# Nanobody mutations at the surface of ATP synthase subunit delta

A lone tyrosine stands among the many charged residues of this site on bacterial ATP synthase subunit delta, the target of a 124-residue nanobody. All structures and changes in binding described here come from computation, not measurement.

Target sequence: MHTTKAARRYATALLELAKERDELEEILEDIKLVQNTLKDSKELVTFLRSPVIKFDDKAAVLEKLFFDKFQEPTRLFVKLVARKDRINLLDQITDAFIQLYKKHVGIITVDVFVAEEISDEQRQLLHQKLEDKTQKKVELNVTVDASLKGGMAVRIDDTVIDGTVKHQLAKLEESLLSTVVE

Starting nanobody: QVQLQESGGGLVQPGGSLRLSCAASGRTKLSPAVGWFRQAPGKGREFVASIRRRYGITDYTDSVKGRFTISRDNAKNTMYLQMNNLKPEDTATYYCARRRPFAESNYPDDYEHWGQGTQVTVSS

A model of the two together, with the target as the first chain:
């Protein structure tokens, strides 16, 4: 998801607060709850993005939906975002936070597209090879796409990858395409 | 660094009970979920039970449903597995582990920070 510079600034501030309070994983769970709720409700997204709805009303709705489930830093953060009239960025802020979290802990996302379903054993082996080659934690997503006509396509999350890492991942991608994972 | 430590294993007769504990040390959190796996000699690690931090949602492998109960105490940063009506086929080394962020399965590769294990032996 494309995020604005402002959304990334708010997400960075939340990440630093979460690290300071030693609540990083708890706050991640709060942010995942918000993200999933927004994905499931276009009505809520439209409400939060409306330029005519006052920040107090937006904050009141978020309070009712989430605050009994949130850690205190998450509550304070949402109130701050609302007070700054930036709730319209909430979906972008949550996405940016998750990307910053993944960068902080060294997680990369690898999407693999295959023509036919792979076994659990093949998936485990692929996952292990990807972690060995990248030296990062890998979130592996495997999707069947019959249009590939017997091939495999690999998409690697490069939002945090520099040129030397990109080269290493290109070599890994080539290796995976030339060899069936045993 | 996350450190998980199992305890509570032992020798018990068929039909007996044991309670396993999984304690996280340091600043480790049992989030997003924690689970128990077991490994009998010559076999891979088998999922036994898991519990999520949020809402306490549990999942169990079929062979232990109704006999085992997983629980957690967030204040003590500890997870428990109450094992009742134990059978010889429950004999294994039991491990606890934390589920990786963003993982949603109970496959072993979706779990990390494995403990060293505690032996459970069920024999007459």
């Amino acid at each position: 998801m494309h995020t604005t510079k402002a959304a990334r600034r708010y997400a960075t501030a939340l990440l630093e607060l979460a690290k300071e309070r030693d609540e990083l994983e708890e706050i991640l769970e709060d942010i995942k709850l918000v993200q999933n709720t927004l994905k499931d409700s276009k009505e809520l997204v439209t409400f939060l993005r409306s330029p005519v709805i006052k920040f107090d009303d937006k904050a009141a709705v978020l309070e009712k939906l989430f605050f009994d489930k949130f850690q205190e830093p998450t509550r304070l953060f949402v109130k701050l975002v609302a007070r700054k009239d930036r709730i319209n960025l909430l979906d972008q802020i949550t996405d940016a936070f998750i990307q910053l979290y993944k960068k902080h802990v060294g997680i990369i996302t690898v999407d693999v597209f295959v023509a036919e379903e792979i076994s659990d054993e093949q998936r485990q082996l692929l996952h292990q090879k990807l972690e060995d080659k990248t030296q990062k934690k890998v979130e592996l997503n495997v999707t069947v796409d019959a249009s590939l006509k017997g091939g495999m396509a690999v998409r690697i999350d490069d939002t945090v990858i520099d040129g030397t890492v990109k080269h290493q991942l290109a070599k890994l991608e080539e290796s995976l395409l030339s060899t069936v994972v045993e | 660094q996350v450190q998980l430590q199992e305890s509570g294993g032992g020798l018990v007769q068929p039909g007996g009970s044991l309670r396993l504990s999984c304690a996280a040390s340091g600043r480790t959190k049992l989030s997003p979920a924690v689970g128990w796996f077991r490994q009998a000699p010559g076999k891979g690690r088998e999922f036994v039970a898991s519990i999520r931090r949020r809402y306490g949602i549990t999942d169990y492998t079929d062979s232990v449903k109704g006999r085992f109960t997983i629980s957690r105490d967030n204040a003590k940063n500890t997870m428990y597995l109450q094992m009742n009506n134990l059978k010889p086929e429950d004999t294994a080394t039991y491990y606890c582990a934390r589920r990786r962020p963003f993982a949603e399965s109970n496959y072993p590769d979706d779990y990390e920070h494995w403990g060293q294990g505690t032996q459970v032996t069920v024999s007459s």

Numbering is sequential along each chain and follows no antibody scheme. Each mutant is made from, and compared with, the template, meaning the best design so far.

## 1. D109→S

D109→S, compared with the starting template, is predicted to enhance affinity. The CDR3 aspartate only grazes target Q124 and H127, whereas serine hydrogen-bonds to target R123 and rests against both R123 and Q124. A small, neutral hydroxyl side chain probably fits this helix more closely. S109 joins the template.

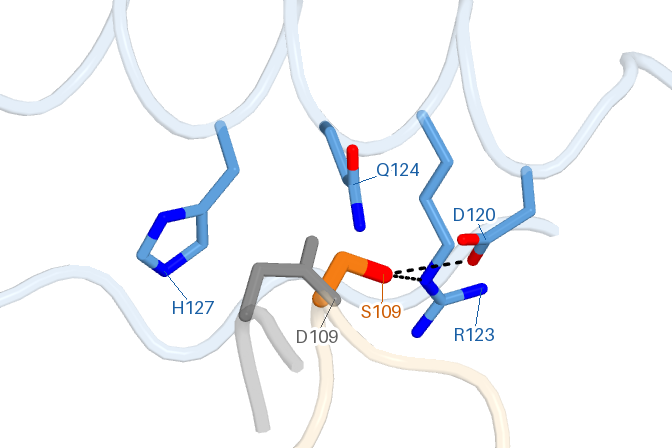
D109→S, with the old side chain in gray, the new one in orange and target D120, R123, Q124 and H127 in blue. Dashes in these pictures mark polar contacts in a single prediction; the discussion ignores those that don't recur across predictions.

## 2. K29→Q

Incorporating K29→Q is expected to reduce affinity. The CDR1 lysine lies along target E25 and E26, forming a salt bridge with the latter, while the mutant cannot be placed reliably. Loss of a positive charge beside this acidic helix is a plausible cause, and K29 stays.

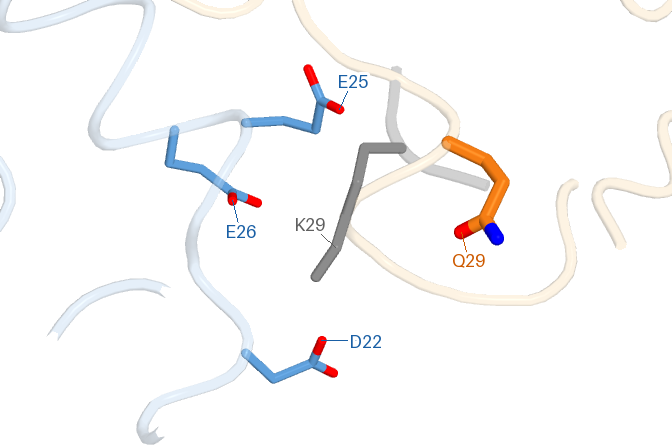
K29→Q beside target D22, E25 and E26.

## 3. S109→T

What S109→T produces in the model is essentially unaltered binding. Threonine keeps contact with target Q124 but trades the hydrogen bond to R123 for one to H127. The two hydroxyl interactions appear to be of similar value, and the template retains serine.

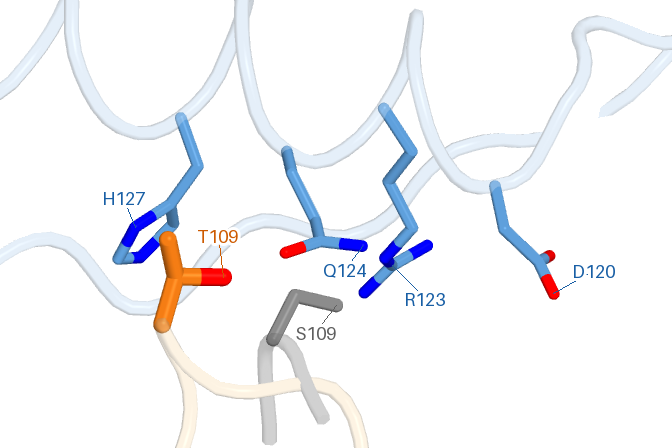
S109→T with target D120, R123, Q124 and H127.

## 4. P32→H

Relative to the template, P32→H is predicted to preserve affinity. Both CDR1 residues lean on target E29, and histidine adds a hydrogen bond to it. Elsewhere, binder R100 gains contact with target H127, while binder K29 loses its packing against target E26. These shifts may cancel out, and P32 remains.

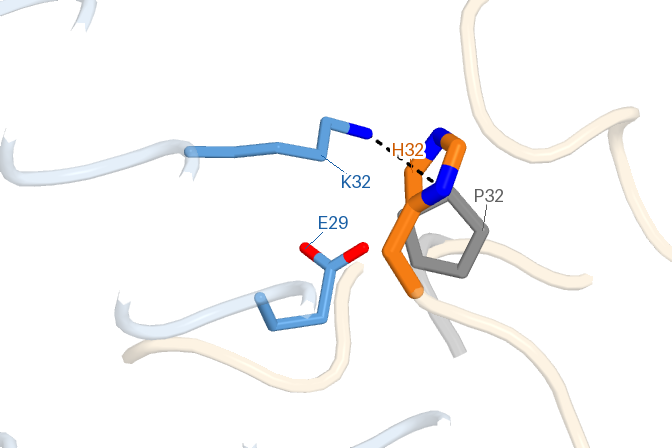
P32→H near target E29 and K32.

## 5. S31→N/F102→H/S109→T

Introducing S31→N/F102→H/S109→T lowers the computed affinity. Binder F102, in CDR3, fills a pocket formed by target L28, K32, I98, Y101, K102 and E139. Histidine instead meets target I107 and makes a backbone hydrogen bond to K32. Binder N31 stays peripheral, as the serine is, and T109 again bonds to target H127.

Binder E104 gains a salt bridge with target K32, but binder D110 loses one with target R123. Since S109→T is neutral alone, poorer filling of the pocket is a reasonable explanation, although neither of the other mutations is isolated. The template is unchanged.

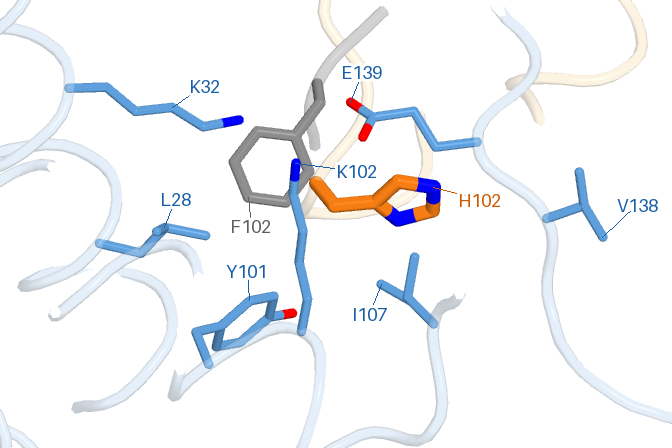
F102→H among target L28, K32, Y101, K102, I107, V138 and E139.

## 6. R53→K

What R53→K yields is weaker predicted binding. The CDR2 arginine only brushes target E26 and Q71, and lysine, despite carrying the same charge, finds no lasting partner. Such faint contacts do not explain the loss well. The mutation is set aside.

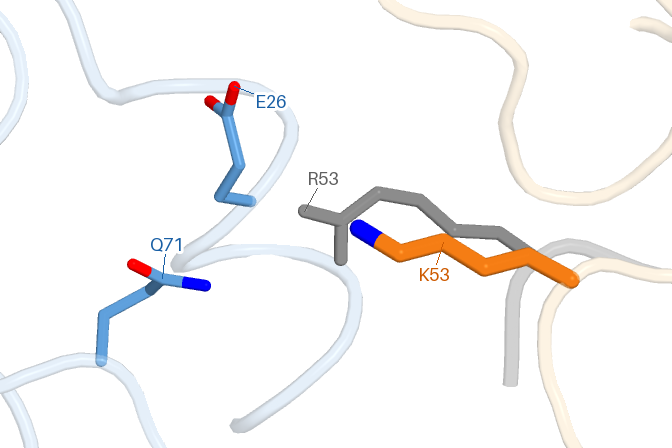
R53→K beside target E26 and Q71.

## 7. F102→D

F102→D, compared with the template, is predicted to reduce affinity greatly. Phenylalanine nestles among target L28, I98, Y101 and their charged neighbours, whereas the mutant has no dependable pose. Aspartate probably leaves this hydrophobic space unfilled and brings a charge that is costly to bury near target E139. F102 is kept.

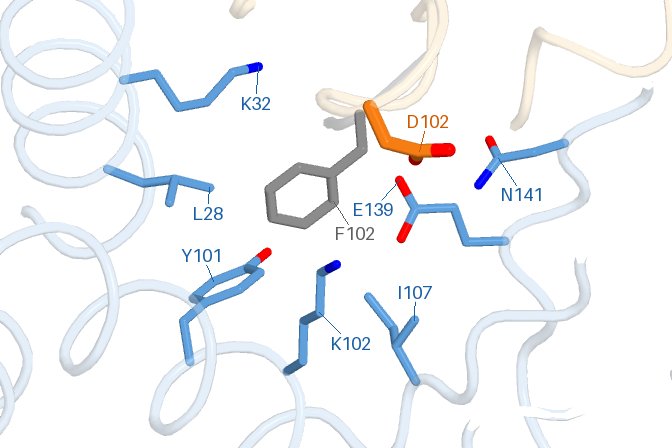
F102→D overlaid on the template pose, with target L28, K32, Y101, K102, I107 and E139.

## 8. R54→K/R100→D/Y107→Q

Incorporating R54→K/R100→D/Y107→Q is expected to cut affinity sharply. In the template, R54 of CDR2 forms a salt bridge with target D30, hydrogen-bonds to the backbone of target E29 and K69, and touches L33. In CDR3, R100 skims target H127 and E131, and Y107 rests on target D120.

The mutant's placement is uncertain. Lysine may fail to reproduce arginine's branched hydrogen bonding, aspartate may repel target E131, and glutamine lacks tyrosine's flat ring, but these effects cannot be separated. None of the mutations is retained.

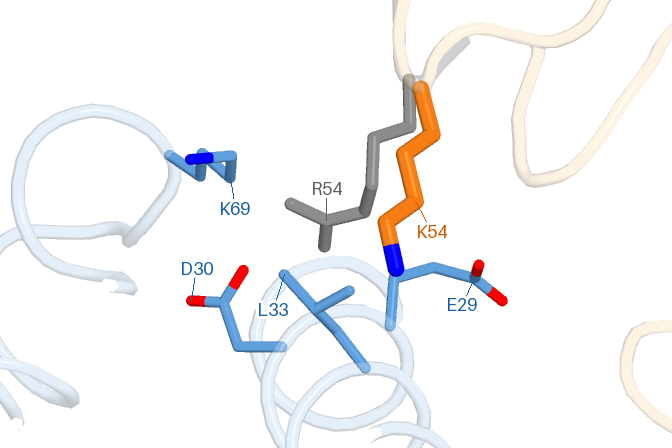
R54→K overlaid on the template pose, with target E29, D30, L33 and K69.

## 9. S31→K

The modelled result of S31→K is much weaker binding. The CDR1 serine lightly touches target E25 and E29, and the mutant settles into no trustworthy arrangement. Lysine might seem a natural partner for these glutamates. Its length may be hard to accommodate, but the contacts do not establish a cause. The template stands.

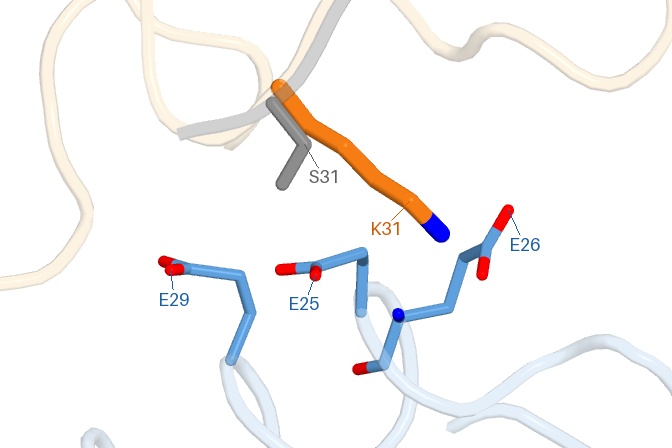
S31→K overlaid on the template pose, with target E25, E26 and E29.

## 10. R53→H/R54→V/R100→K

Against the template, R53→H/R54→V/R100→K is predicted to reduce affinity. No reliable complex emerges. Binder R53 and R100 make only marginal contacts in the template, whereas R54 engages target D30 and the nearby backbone through bonds that valine's side chain cannot form. That loss may contribute, though it is not tested alone. All three arginines stay.

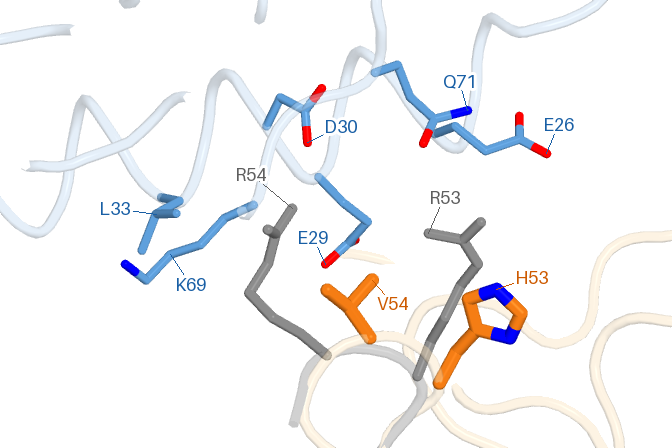
R53→H/R54→V overlaid on the template pose, with target E26, E29, D30, L33, K69 and Q71.

## 11. S31→V

Incorporating S31→V is expected to boost affinity. Where serine hardly reaches target E25 and E29, valine sits snugly against both. Glutamates offer nonpolar methylene groups as well as charge, and a compact branched side chain may exploit them without needing the room that lysine does. V31 joins the template.

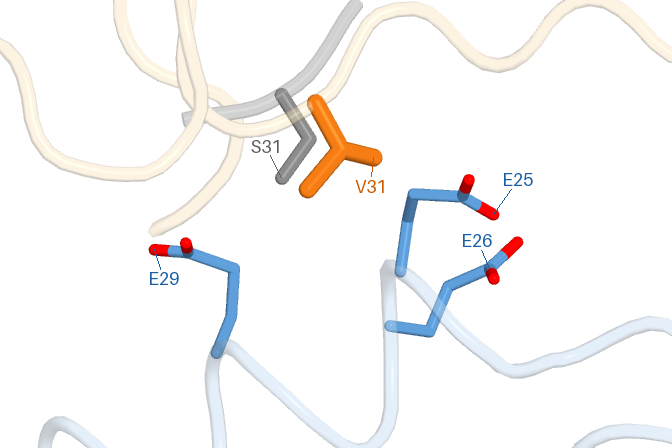
S31→V beside target E25, E26 and E29.

## 12. V31→G

What V31→G produces is weaker computed binding. Packing against target E25 and E29 dwindles to a glancing contact with E25. Binder R53 gains contact with target E26, and binder R98 a salt bridge with target E25, but these apparently do not compensate. The result supports a packing role for V31, which is kept.

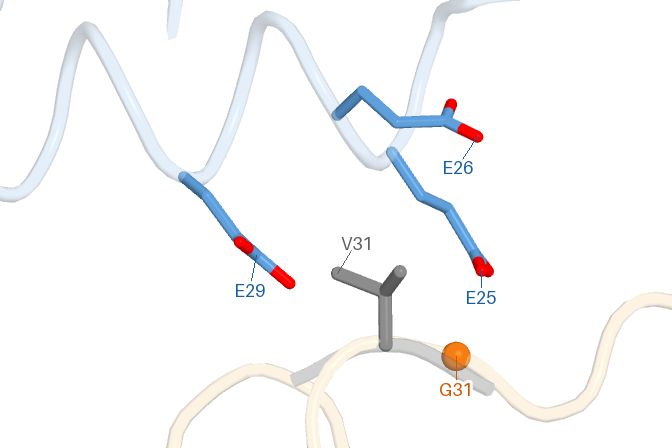
V31→G beside target E25, E26 and E29.

## 13. R53→Y/S105→G/P108→A

R53→Y/S105→G/P108→A, compared with the template, is predicted to enhance affinity. Tyrosine lies against target E26 and hydrogen-bonds to Q71, residues that arginine merely brushes. In CDR3, G105 gives up serine's faint contact with target R123, and A108 only grazes target D120 and Q124, where proline presses on Q124.

The tyrosine's ring and hydroxyl offer the most visible explanation, but a more flexible CDR3 could also matter. Their contributions are unresolved, and all three mutations enter the template.

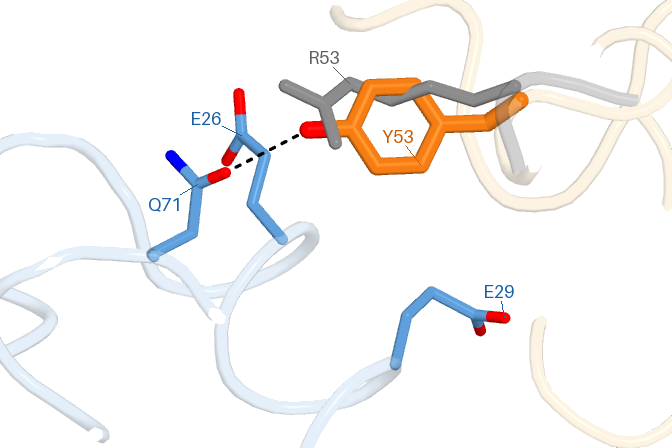
R53→Y with target E26, E29 and Q71.

## 14. P32→F/Y55→L/S109→Q

Introducing P32→F/Y55→L/S109→Q is expected to lower affinity. Binder F32 extends proline's contact with target E29 to E25 and L28. In CDR2, L55 loses tyrosine's contact with target K69 and scarcely reaches L33. Binder Q109 spans target R123, Q124 and H127 but lacks serine's hydrogen bond.

Binder K29, R54 and R98 gain interactions, yet V31 loses target E29 and Y53 loses its bond to target Q71. Added bulk may therefore displace useful contacts, although no single mutation can be blamed. The template is unchanged.

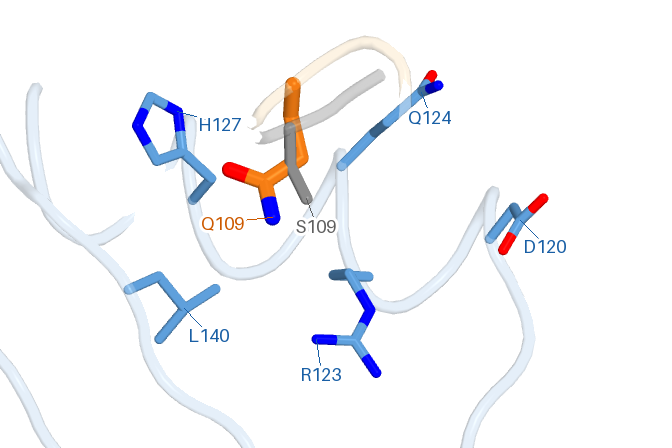
S109→Q with target D120, R123, Q124, H127 and L140.

## 15. F102→Y/Y107→A/A108→P

What F102→Y/Y107→A/A108→P gives is far weaker predicted binding. Binder Y102 retains target I107 and E139 but loses L28, K32, I98, Y101 and K102. Binder A107 has little hold on target D120, which P108 now contacts, and binder V31 shifts from target E29 to E26.

The pocket may tolerate an added hydroxyl poorly, but removing the ring at binder position 107 or stiffening the loop could also contribute. None of these mutations is adopted.

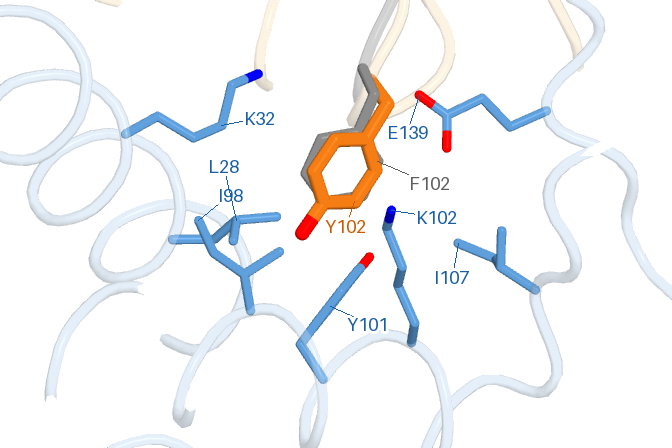
F102→Y among target L28, K32, I98, Y101, K102, I107 and E139.

## 16. D110→G

Relative to the template, D110→G is predicted to reduce affinity. The CDR3 aspartate forms a salt bridge with target R123, whereas glycine makes no persistent contact. The missing charge pair is the likely cause, and D110 stays.

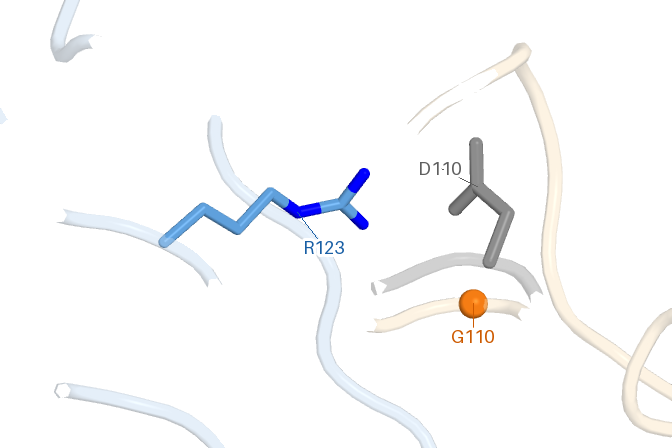
D110→G beside target R123.

## The resulting design and the target's preferences

The best design carries S31→V/R53→Y/S105→G/P108→A/D109→S. It is predicted to bind far better than the starting nanobody, and its interface is modelled with confidence.

Final nanobody: QVQLQESGGGLVQPGGSLRLSCAASGRTKLVPAVGWFRQAPGKGREFVASIRYRYGITDYTDSVKGRFTISRDNAKNTMYLQMNNLKPEDTATYYCARRRPFAEGNYASDYEHWGQGTQVTVSS

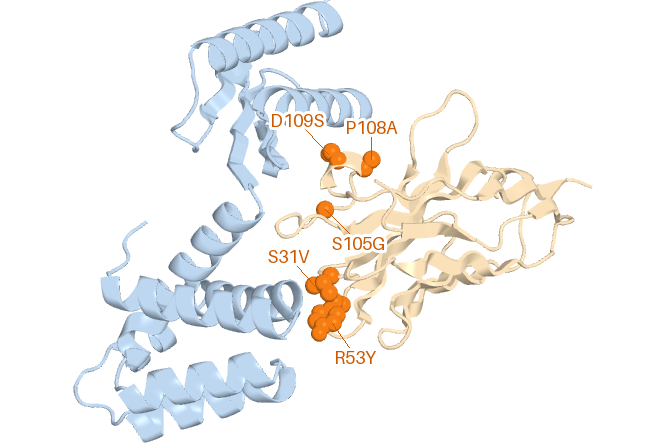
The final complex, with the target in pale blue, the binder in pale orange and side chains that differ from the start as orange spheres.

The predictions favor phenylalanine at binder position 102, seated in the pocket around target Y101, with matched charges elsewhere. Binder K29 pairs with target E26, and binder D110 with target R123. Binder R54 and R100 pair with target D30 and E131, respectively, although these arginines are tested only in combinations.

Close fit appears to matter alongside charge. The models favor a compact nonpolar residue at binder position 31 and a small hydroxyl residue, serine or threonine, at 109. They also favor tyrosine at 53, at least together with G105 and A108, while position 32 accepts proline or histidine.

The predictions argue against polar replacements for binder F102, removal of its neighbouring loops' charge pairs or that of D110, and lysine or glycine at position 31. Acidic as much of this site is, a positive side chain seems useful only where its shape also fits.